The target was an OmpA family protein from Burkholderiaceae, possibly a single domain of it. Its site combined helical residues with neighbouring loops, offering aromatic, aliphatic and charged side chains to a nanobody binder.

Target sequence: MVCLLTFAALAGCQTTPVHGLTAEQVAALKSEGFTQTDEGWEFGLSDKVLFDTDEFVIHDAARETVARIGRTLVKVGLNRVSVYGYTDSVGSDTYNEQLSAHRADAVADVLVEAGMQRAGIQTIGAGKRNPVADNSTPAGRAQNRRVAIVISTR

Starting nanobody: QVQLVESGGRLVQTGGSLRLSCAASGDTSSLAVMGWFRQAPGKEREFVAAINLKRGITYYADSVAGRFTISRDNAKNTVALQMNSLKPEDTAIYYCAASTDVEFHEDADYWGQGTQVTVSS

A model of the two together, with the target as the first chain:
Amino acid sequence: MVCLLTFAALAGCQTTPVHGLTAEQVAALKSEGFTQTDEGWEFGLSDKVLFDTDEFVIHDAARETVARIGRTLVKVGLNRVSVYGYTDSVGSDTYNEQLSAHRADAVADVLVEAGMQRAGIQTIGAGKRNPVADNSTPAGRAQNRRVAIVISTR
Amino acid sequence: QVQLVESGGRLVQTGGSLRLSCAASGDTSSLAVMGWFRQAPGKEREFVAAINLKRGITYYADSVAGRFTISRDNAKNTVALQMNSLKPEDTAIYYCAASTDVEFHEDADYWGQGTQVTVSS
Repeated sequence: MVCLLTFAALAGCQTTPVHGLTAEQVAALKSEGFTQTDEGWEFGLSDKVLFDTDEFVIHDAARETVARIGRTLVKVGLNRVSVYGYTDSVGSDTYNEQLSAHRADAVADVLVEAGMQRAGIQTIGAGKRNPVADNSTPAGRAQNRRVAIVISTR
Repeated sequence: QVQLVESGGRLVQTGGSLRLSCAASGDTSSLAVMGWFRQAPGKEREFVAAINLKRGITYYADSVAGRFTISRDNAKNTVALQMNSLKPEDTAIYYCAASTDVEFHEDADYWGQGTQVTVSS
């Protein structure tokens, strides 16, 4: 078959996504629950879903979700990710950035255990930046306390 | 309920050292974080340092990092702030604070009455 004989040429004949991801990679991200953003693809979990009462001990169910994501990312060749920790708008910028960085690191550790290389994971303590809900209410603040796994397509 | 009592604030010279202590009493098993805020005259209360009571992780404001050390004694329910290389800018009322969750805010669940630290030039 001509397509098989030109496998290297077929790879060159594949429609490369404008954002640099293959159709297989996009399908894998969608299957794990990632949503598309202006900067790429994002998967987020609130802190209460991720962590037990100890801020850095990941709940068993959330740990399995993050580990499964890590295995999928490795399987489809997405070896570079960013992990952002976020807080609500209350309290010190310095405290919040440090707390959110520790939360991001905890998630990154699970991704490494699942097979990702640490060098491919950037962790960012984003603090109060990029709220997703109303910080004036307790429920909104709880939603803003989250960690996001981000695949940048720039 | 939890009560916090600070001690150790006083007048010190620039470059000097001082240790503050905060004793917690009452239902302390519910506490997740203890730490310190300070308020200089005419300024808003600002974060200084905190310690996570289960894991011992410490947090510091940039202005005090490397000079101040927060520590705890779980057997005594006491948190201490060792302040070294003190500057006049460190002059403030220092408040012990505690929270039942790890979101450590200026509206923390429990506050001490404060202890005055004055650093002279």

All structures and binding outcomes here were computed from models, not measured. Numbering runs sequentially along each chain, not by an antibody scheme. Each round mutated the incumbent, the best nanobody so far, and was compared with it.

The first round put leucine in place of the binder's Val102, a CDR3 residue that lay against target Glu55 and hydrogen-bonded through its backbone to target Tyr95. Predicted binding was essentially unchanged, so valine stayed. Leucine kept the bond and reached target Phe56 and Leu99, apparently an even trade.

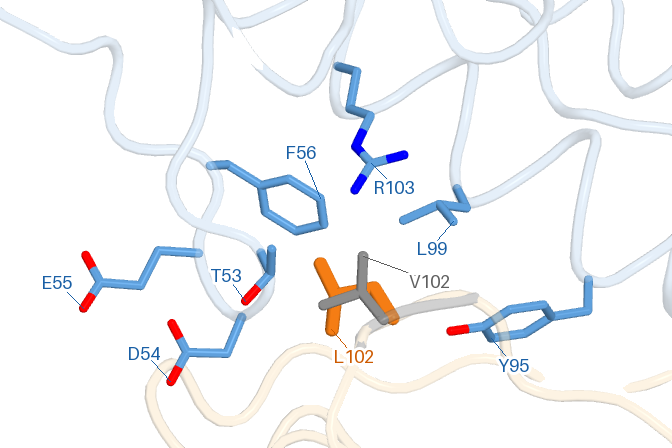
Leucine in place of Val102 near target Glu55, Phe56 and Tyr95, with the old side chain gray, the new orange and target residues blue. Throughout, dashed lines are the polar contacts of just the one model drawn; the description keeps to bonds found in a majority of the models.

Next came isoleucine in place of Lys54, lysine in place of Tyr59 and tryptophan in place of Phe104. In CDR2, Lys54 had bonded to target Thr53 and Asp54, while Tyr59 hydrogen-bonded to target Glu55 and covered Tyr95, Gln98, Leu99 and His102. Phe104, in CDR3, had touched target Tyr95. The result was a predicted loss, with no reliable pose. Removing a salt bridge and a central ring could each have contributed.

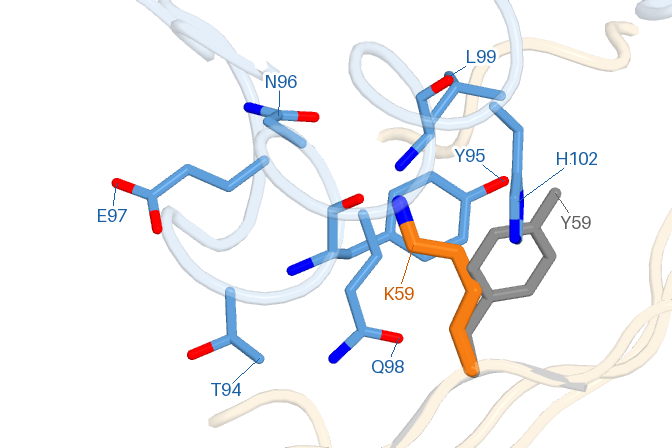
Lysine in place of Tyr59, overlaid on the earlier pose beside target Tyr95, Gln98, Leu99 and His102.

Round three tried leucine in place of Arg55, alanine in place of Ile57 and isoleucine in place of Phe104. The two CDR2 residues had rested on target Phe56, and Phe104 on target Tyr95. A predicted loss followed. The complex could not be modelled confidently, perhaps because Phe56 had less cover.

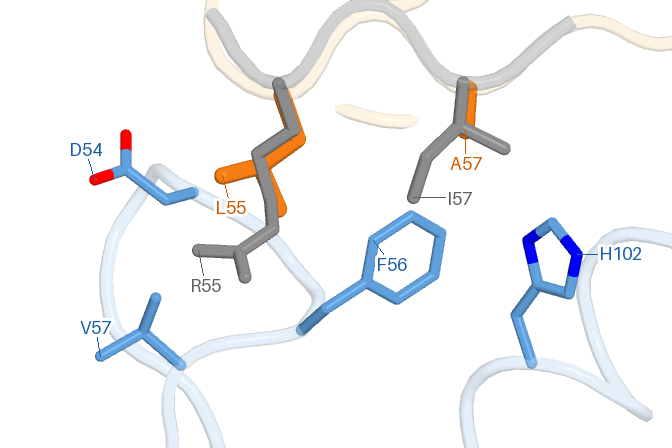
Leucine in place of Arg55 and alanine in place of Ile57, near target Phe56, Val57 and His102.

Lysine in place of Tyr59, the ring against the target helix, was then paired with asparagine in place of CDR3's Asp107, which grazed target Val90. This brought a predicted loss and an uncertain pose. A flexible, charged chain was probably a poor substitute for the ring, though it was not tested alone.

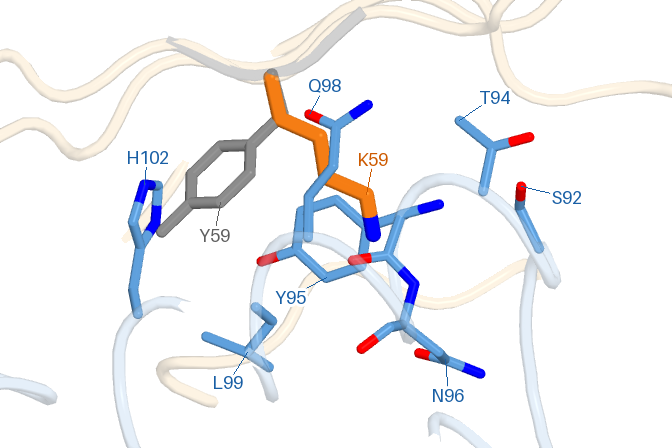
Lysine in place of Tyr59, superimposed on the earlier pose near target Tyr95, Gln98 and Leu99.

Round five combined alanine in place of Val102, which touched target Glu55 and Tyr95, with isoleucine in place of Phe104, also on Tyr95. A predicted gain made this the incumbent. Ala102 met target Asp54, and Ile104 both packed against Tyr95 and made a backbone hydrogen bond to it. The binder's Glu103 eased away from the like-charged target Asp88, suggesting that the smaller pair let CDR3 settle differently.

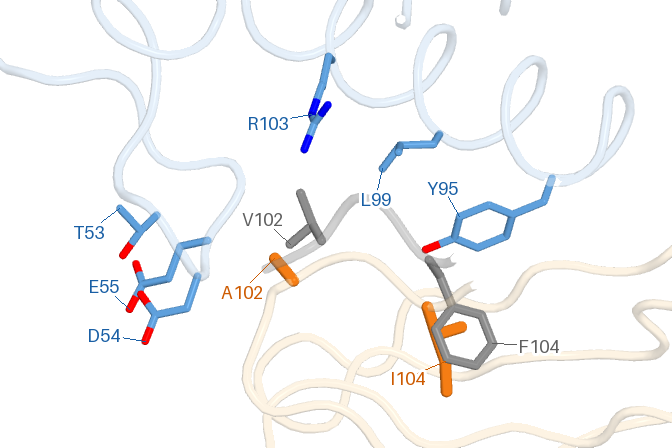
Alanine in place of Val102 and isoleucine in place of Phe104, with target Asp54, Glu55 and Tyr95.

The following variant carried arginine in place of Ile57, leucine in place of Tyr59 and glutamine in place of Glu106. Ile57 had touched target Phe56 and His102, Tyr59 the target helix, and Glu106, faintly, target Gly91. The predicted loss was large. No dependable pose emerged, plausibly because neighbouring packing residues were replaced together.

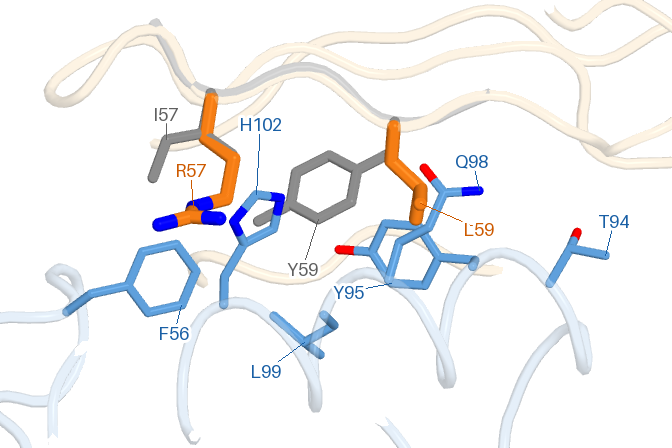
Arginine in place of Ile57 and leucine in place of Tyr59, laid onto the earlier pose by target Phe56, Tyr95 and His102.

Round seven tested only phenylalanine in place of Tyr59, which still covered target Tyr95, Gln98, Leu99 and His102 but no longer bonded to Glu55. It gave a predicted gain and was kept. Phenylalanine touched the same residues, so the likely benefit was shedding a hydroxyl that lacked a target partner.

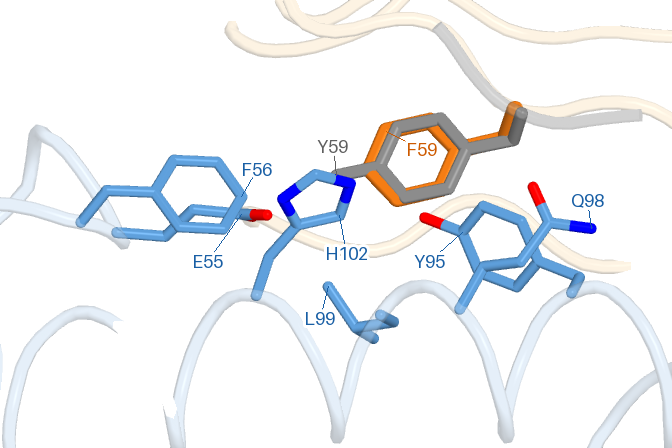
Phenylalanine in place of Tyr59 among target Tyr95, Gln98, Leu99 and His102.

Arginine in place of Lys54, now only brushing target Asp54, came with methionine in place of Phe59 on the helix. The pair produced a large predicted loss and no trustworthy pose. Methionine is hydrophobic but lacks a flat, rigid face, which this patch may need.

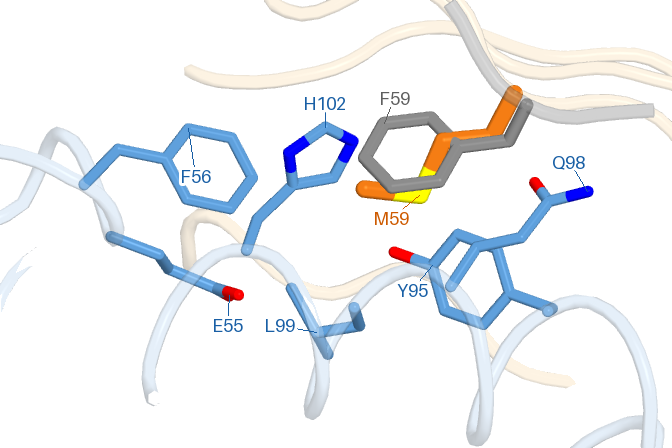
Methionine in place of Phe59 beside target Tyr95, Gln98, Leu99 and His102.

Round nine placed alanine in place of CDR2's Asn52, which touched target Phe56, and threonine in place of CDR3's Asp101, which had no stable partner. Both were carried forward after a predicted gain. Ala52 made no lasting contact and Thr101 just reached target Thr53, so contacts explained little. Removing negative charge near an acidic loop may have helped.

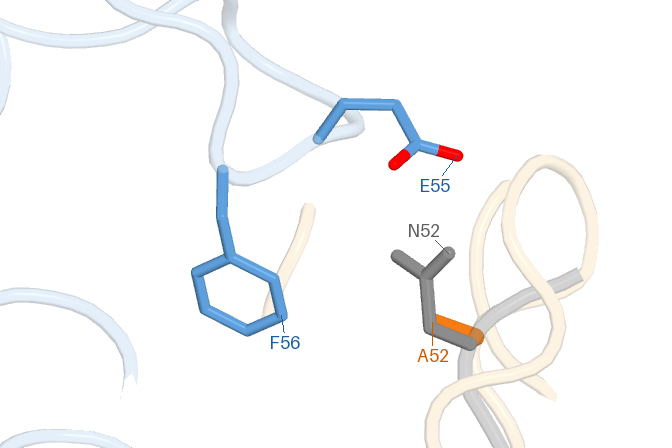
Alanine in place of Asn52 near target Glu55 and Phe56.

Then came arginine in place of Lys54, methionine in place of Ala102 and threonine in place of Ile104. The old residues had, respectively, grazed target Glu55, engaged target Thr53 and Asp54, and held target Tyr95. The round ended in a predicted loss. Arg54 met Asp54 and Met102 spread across Glu55, Phe56 and Leu99, but Thr104 let go of the target. That release, or the binder's Glu103 approaching target Glu55, may have outweighed the added packing.

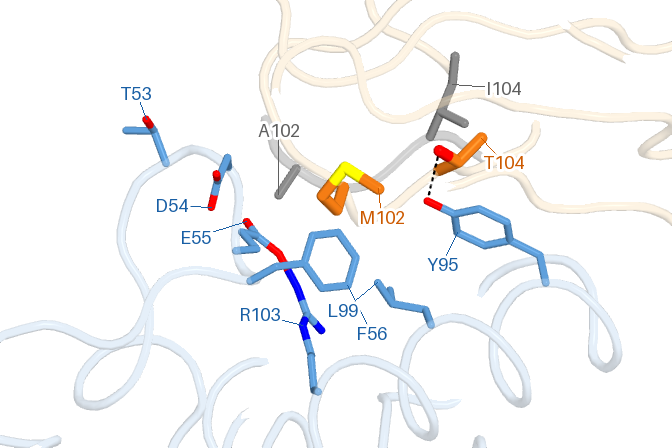
Methionine in place of Ala102 and threonine in place of Ile104, near target Glu55, Phe56, Tyr95 and Leu99.

Round eleven introduced valine in place of CDR1's Ala32 and serine in place of Arg55, which lightly touched target Asp54 and Val57 respectively. The outcome was a predicted loss. Val32 packed against Asp54 and Ser55 skimmed target Phe56, while Ile104 lost its hydrogen bond. Giving up a positive charge beside the acidic loop was one possible cost.

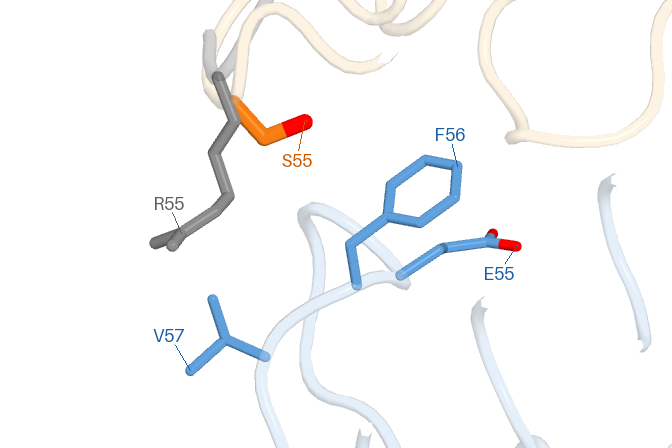
Serine in place of Arg55 near target Glu55, Phe56 and Val57.

The next mutations were tyrosine in place of Phe59, phenylalanine in place of Ile104 and serine in place of His105. Phe59 had spanned target Phe56 and the helix, Ile104 had held target Tyr95, and His105 had covered target Val90, Gly91 and Tyr95. A large predicted loss resulted. Tyr59 kept the same neighbours, Phe104 lacked the backbone bond, and Ser105 retained only Val90. The restored hydroxyl and thinner CDR3 contact probably both mattered.

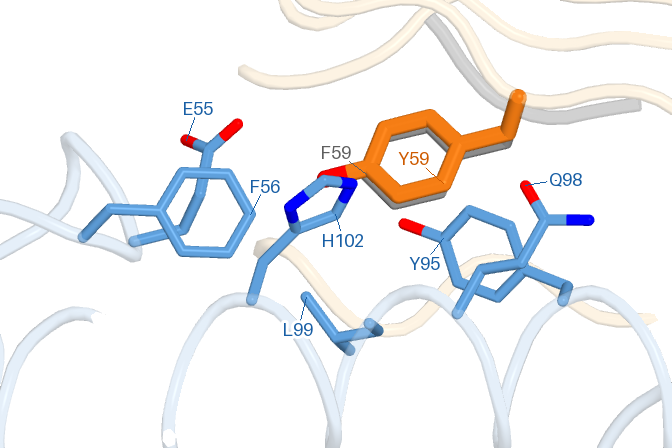
Tyrosine in place of Phe59 with target Phe56, Tyr95, Leu99 and His102.

Round thirteen brought valine in place of Ala32, near target Asp54, tyrosine in place of Ile104, on target Tyr95, and arginine in place of His105, over target Val90, Gly91 and Tyr95. With a predicted gain, the trio became the incumbent. Val32 brushed the acidic loop, Tyr104 packed against Tyr95, and Arg105 formed a salt bridge with target Asp88, despite nearby target Arg141 and Arg145. The binder's Arg55 also paired with Asp54. These bridges offered a plausible explanation, though no mutation could be credited alone.

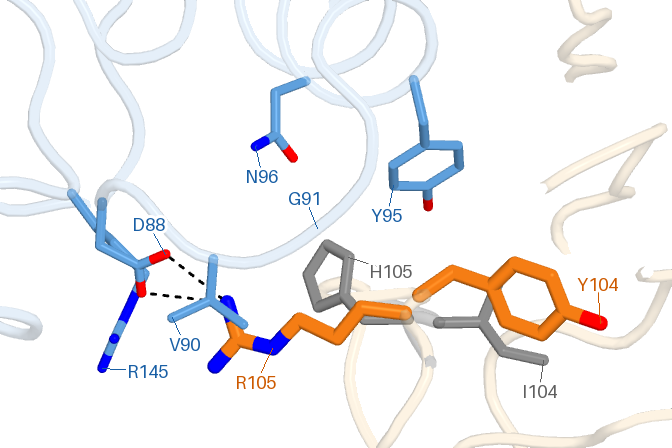
Tyrosine in place of Ile104 and arginine in place of His105, with target Asp88, Val90, Gly91 and Tyr95.

Asparagine in place of Ala52, now against target Phe56, was tried with leucine in place of Arg55 and lysine in place of Arg105, the partners of target Asp54 and Asp88. The models predicted a large loss and gave no convincing pose. Leucine cannot form a salt bridge, and lysine may not have matched arginine's reach.

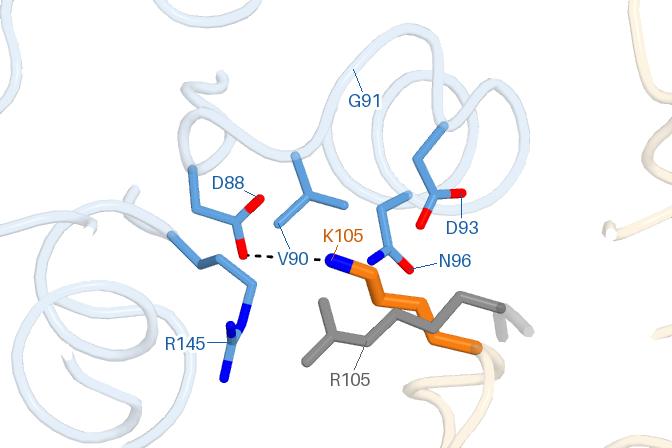
Lysine in place of Arg105 near target Asp88, Val90 and Arg145.

Round fifteen used tyrosine in place of Ile57 and histidine in place of Phe59. Both old residues had touched target Phe56 and His102, with Phe59 extending along the helix. Again the predicted loss was large and the pose unresolved. Rings alone evidently did not suffice, perhaps because these were too polar or the wrong size.

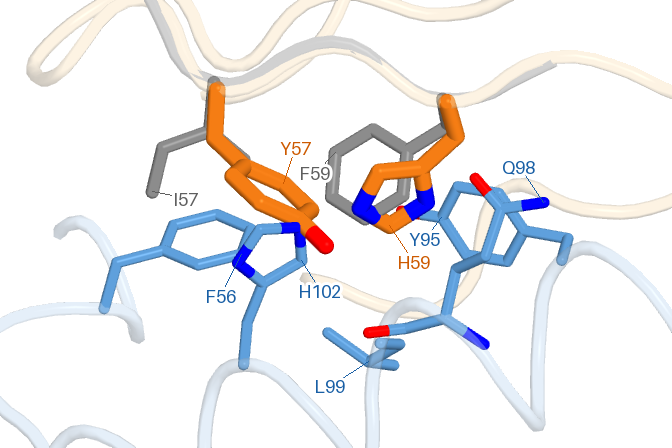
Tyrosine in place of Ile57 and histidine in place of Phe59, overlaid on the earlier pose near target Phe56, Tyr95 and His102.

Isoleucine in place of Ala50, a CDR2 residue just within reach of target Tyr95, was tested alone. It led to a predicted loss. Ile50 packed against Tyr95, but the binder's framework Phe47 changed partners and Arg105 lost its bridge to target Asp88. The extra bulk seemed to shift the binder.

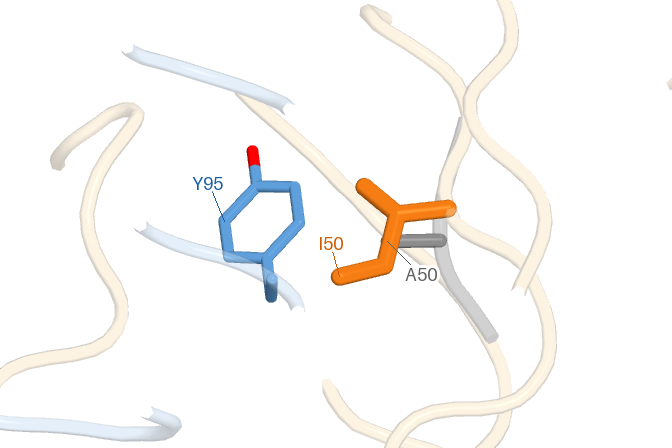
Isoleucine in place of Ala50 beside target Tyr95.

Round seventeen put glutamine in place of Ile57, which lay against target Phe56 and His102. This single mutation caused a large predicted loss. Glutamine touched both rings, and the binder's Thr58 even gained a backbone hydrogen bond to His102. Burying a polar amide probably cost more than that bond returned.

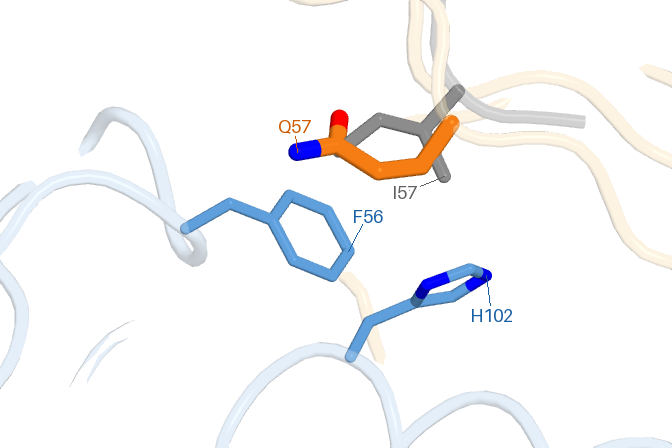
Glutamine in place of Ile57 with target Phe56 and His102.

Leucine in place of Phe59, on target Phe56 and the helix, was combined with threonine in place of Ala102, which touched Phe56 and bonded through its backbone to target Glu55 and Tyr95. The variant showed a large predicted loss, without a credible pose. Since branched residues had been tolerated at 102 earlier, the missing ring was the likelier cause.

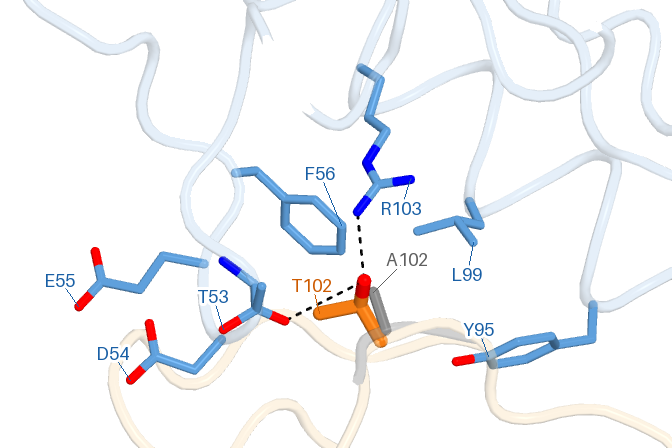
Threonine in place of Ala102 near target Glu55, Phe56 and Tyr95.

The best design was therefore the incumbent from round thirteen, with a confidently modelled interface and a large predicted gain over the start. It carried Val32, Ala52, Phe59, Thr101, Ala102, Tyr104 and Arg105.

Final nanobody: QVQLVESGGRLVQTGGSLRLSCAASGDTSSLVVMGWFRQAPGKEREFVAAIALKRGITFYADSVAGRFTISRDNAKNTVALQMNSLKPEDTAIYYCAASTTAEYREDADYWGQGTQVTVSS

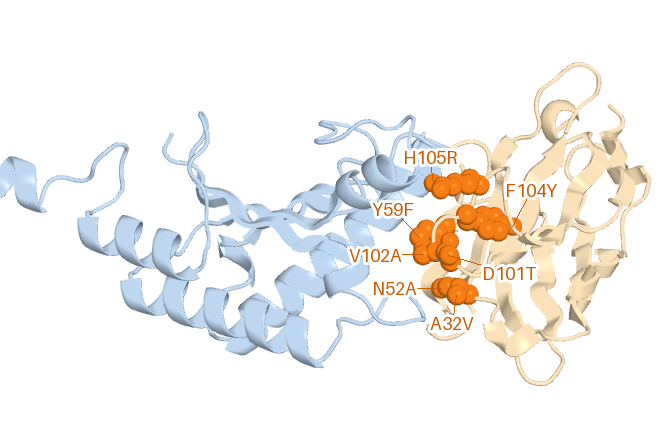
The whole final complex, with the target pale blue, the binder pale orange and side chains that differ from the start as orange spheres.

The predictions favored a hydrophobic core in CDR2: phenylalanine at binder position 59 across target Phe56, Tyr95, Gln98, Leu99 and His102, isoleucine at 57 against Phe56 and His102, and a small residue at 50. With less certainty, since these changed in groups, they favored alanine at 52 and 102, a neutral residue at 101, a sizeable side chain at 104 against target Tyr95, and arginines at 55 and 105 facing target Asp54 and Asp88. They argued against polar replacements at 57 or 59, losing the ring at 59, and adding bulk at 50, even when the mutation created new contacts.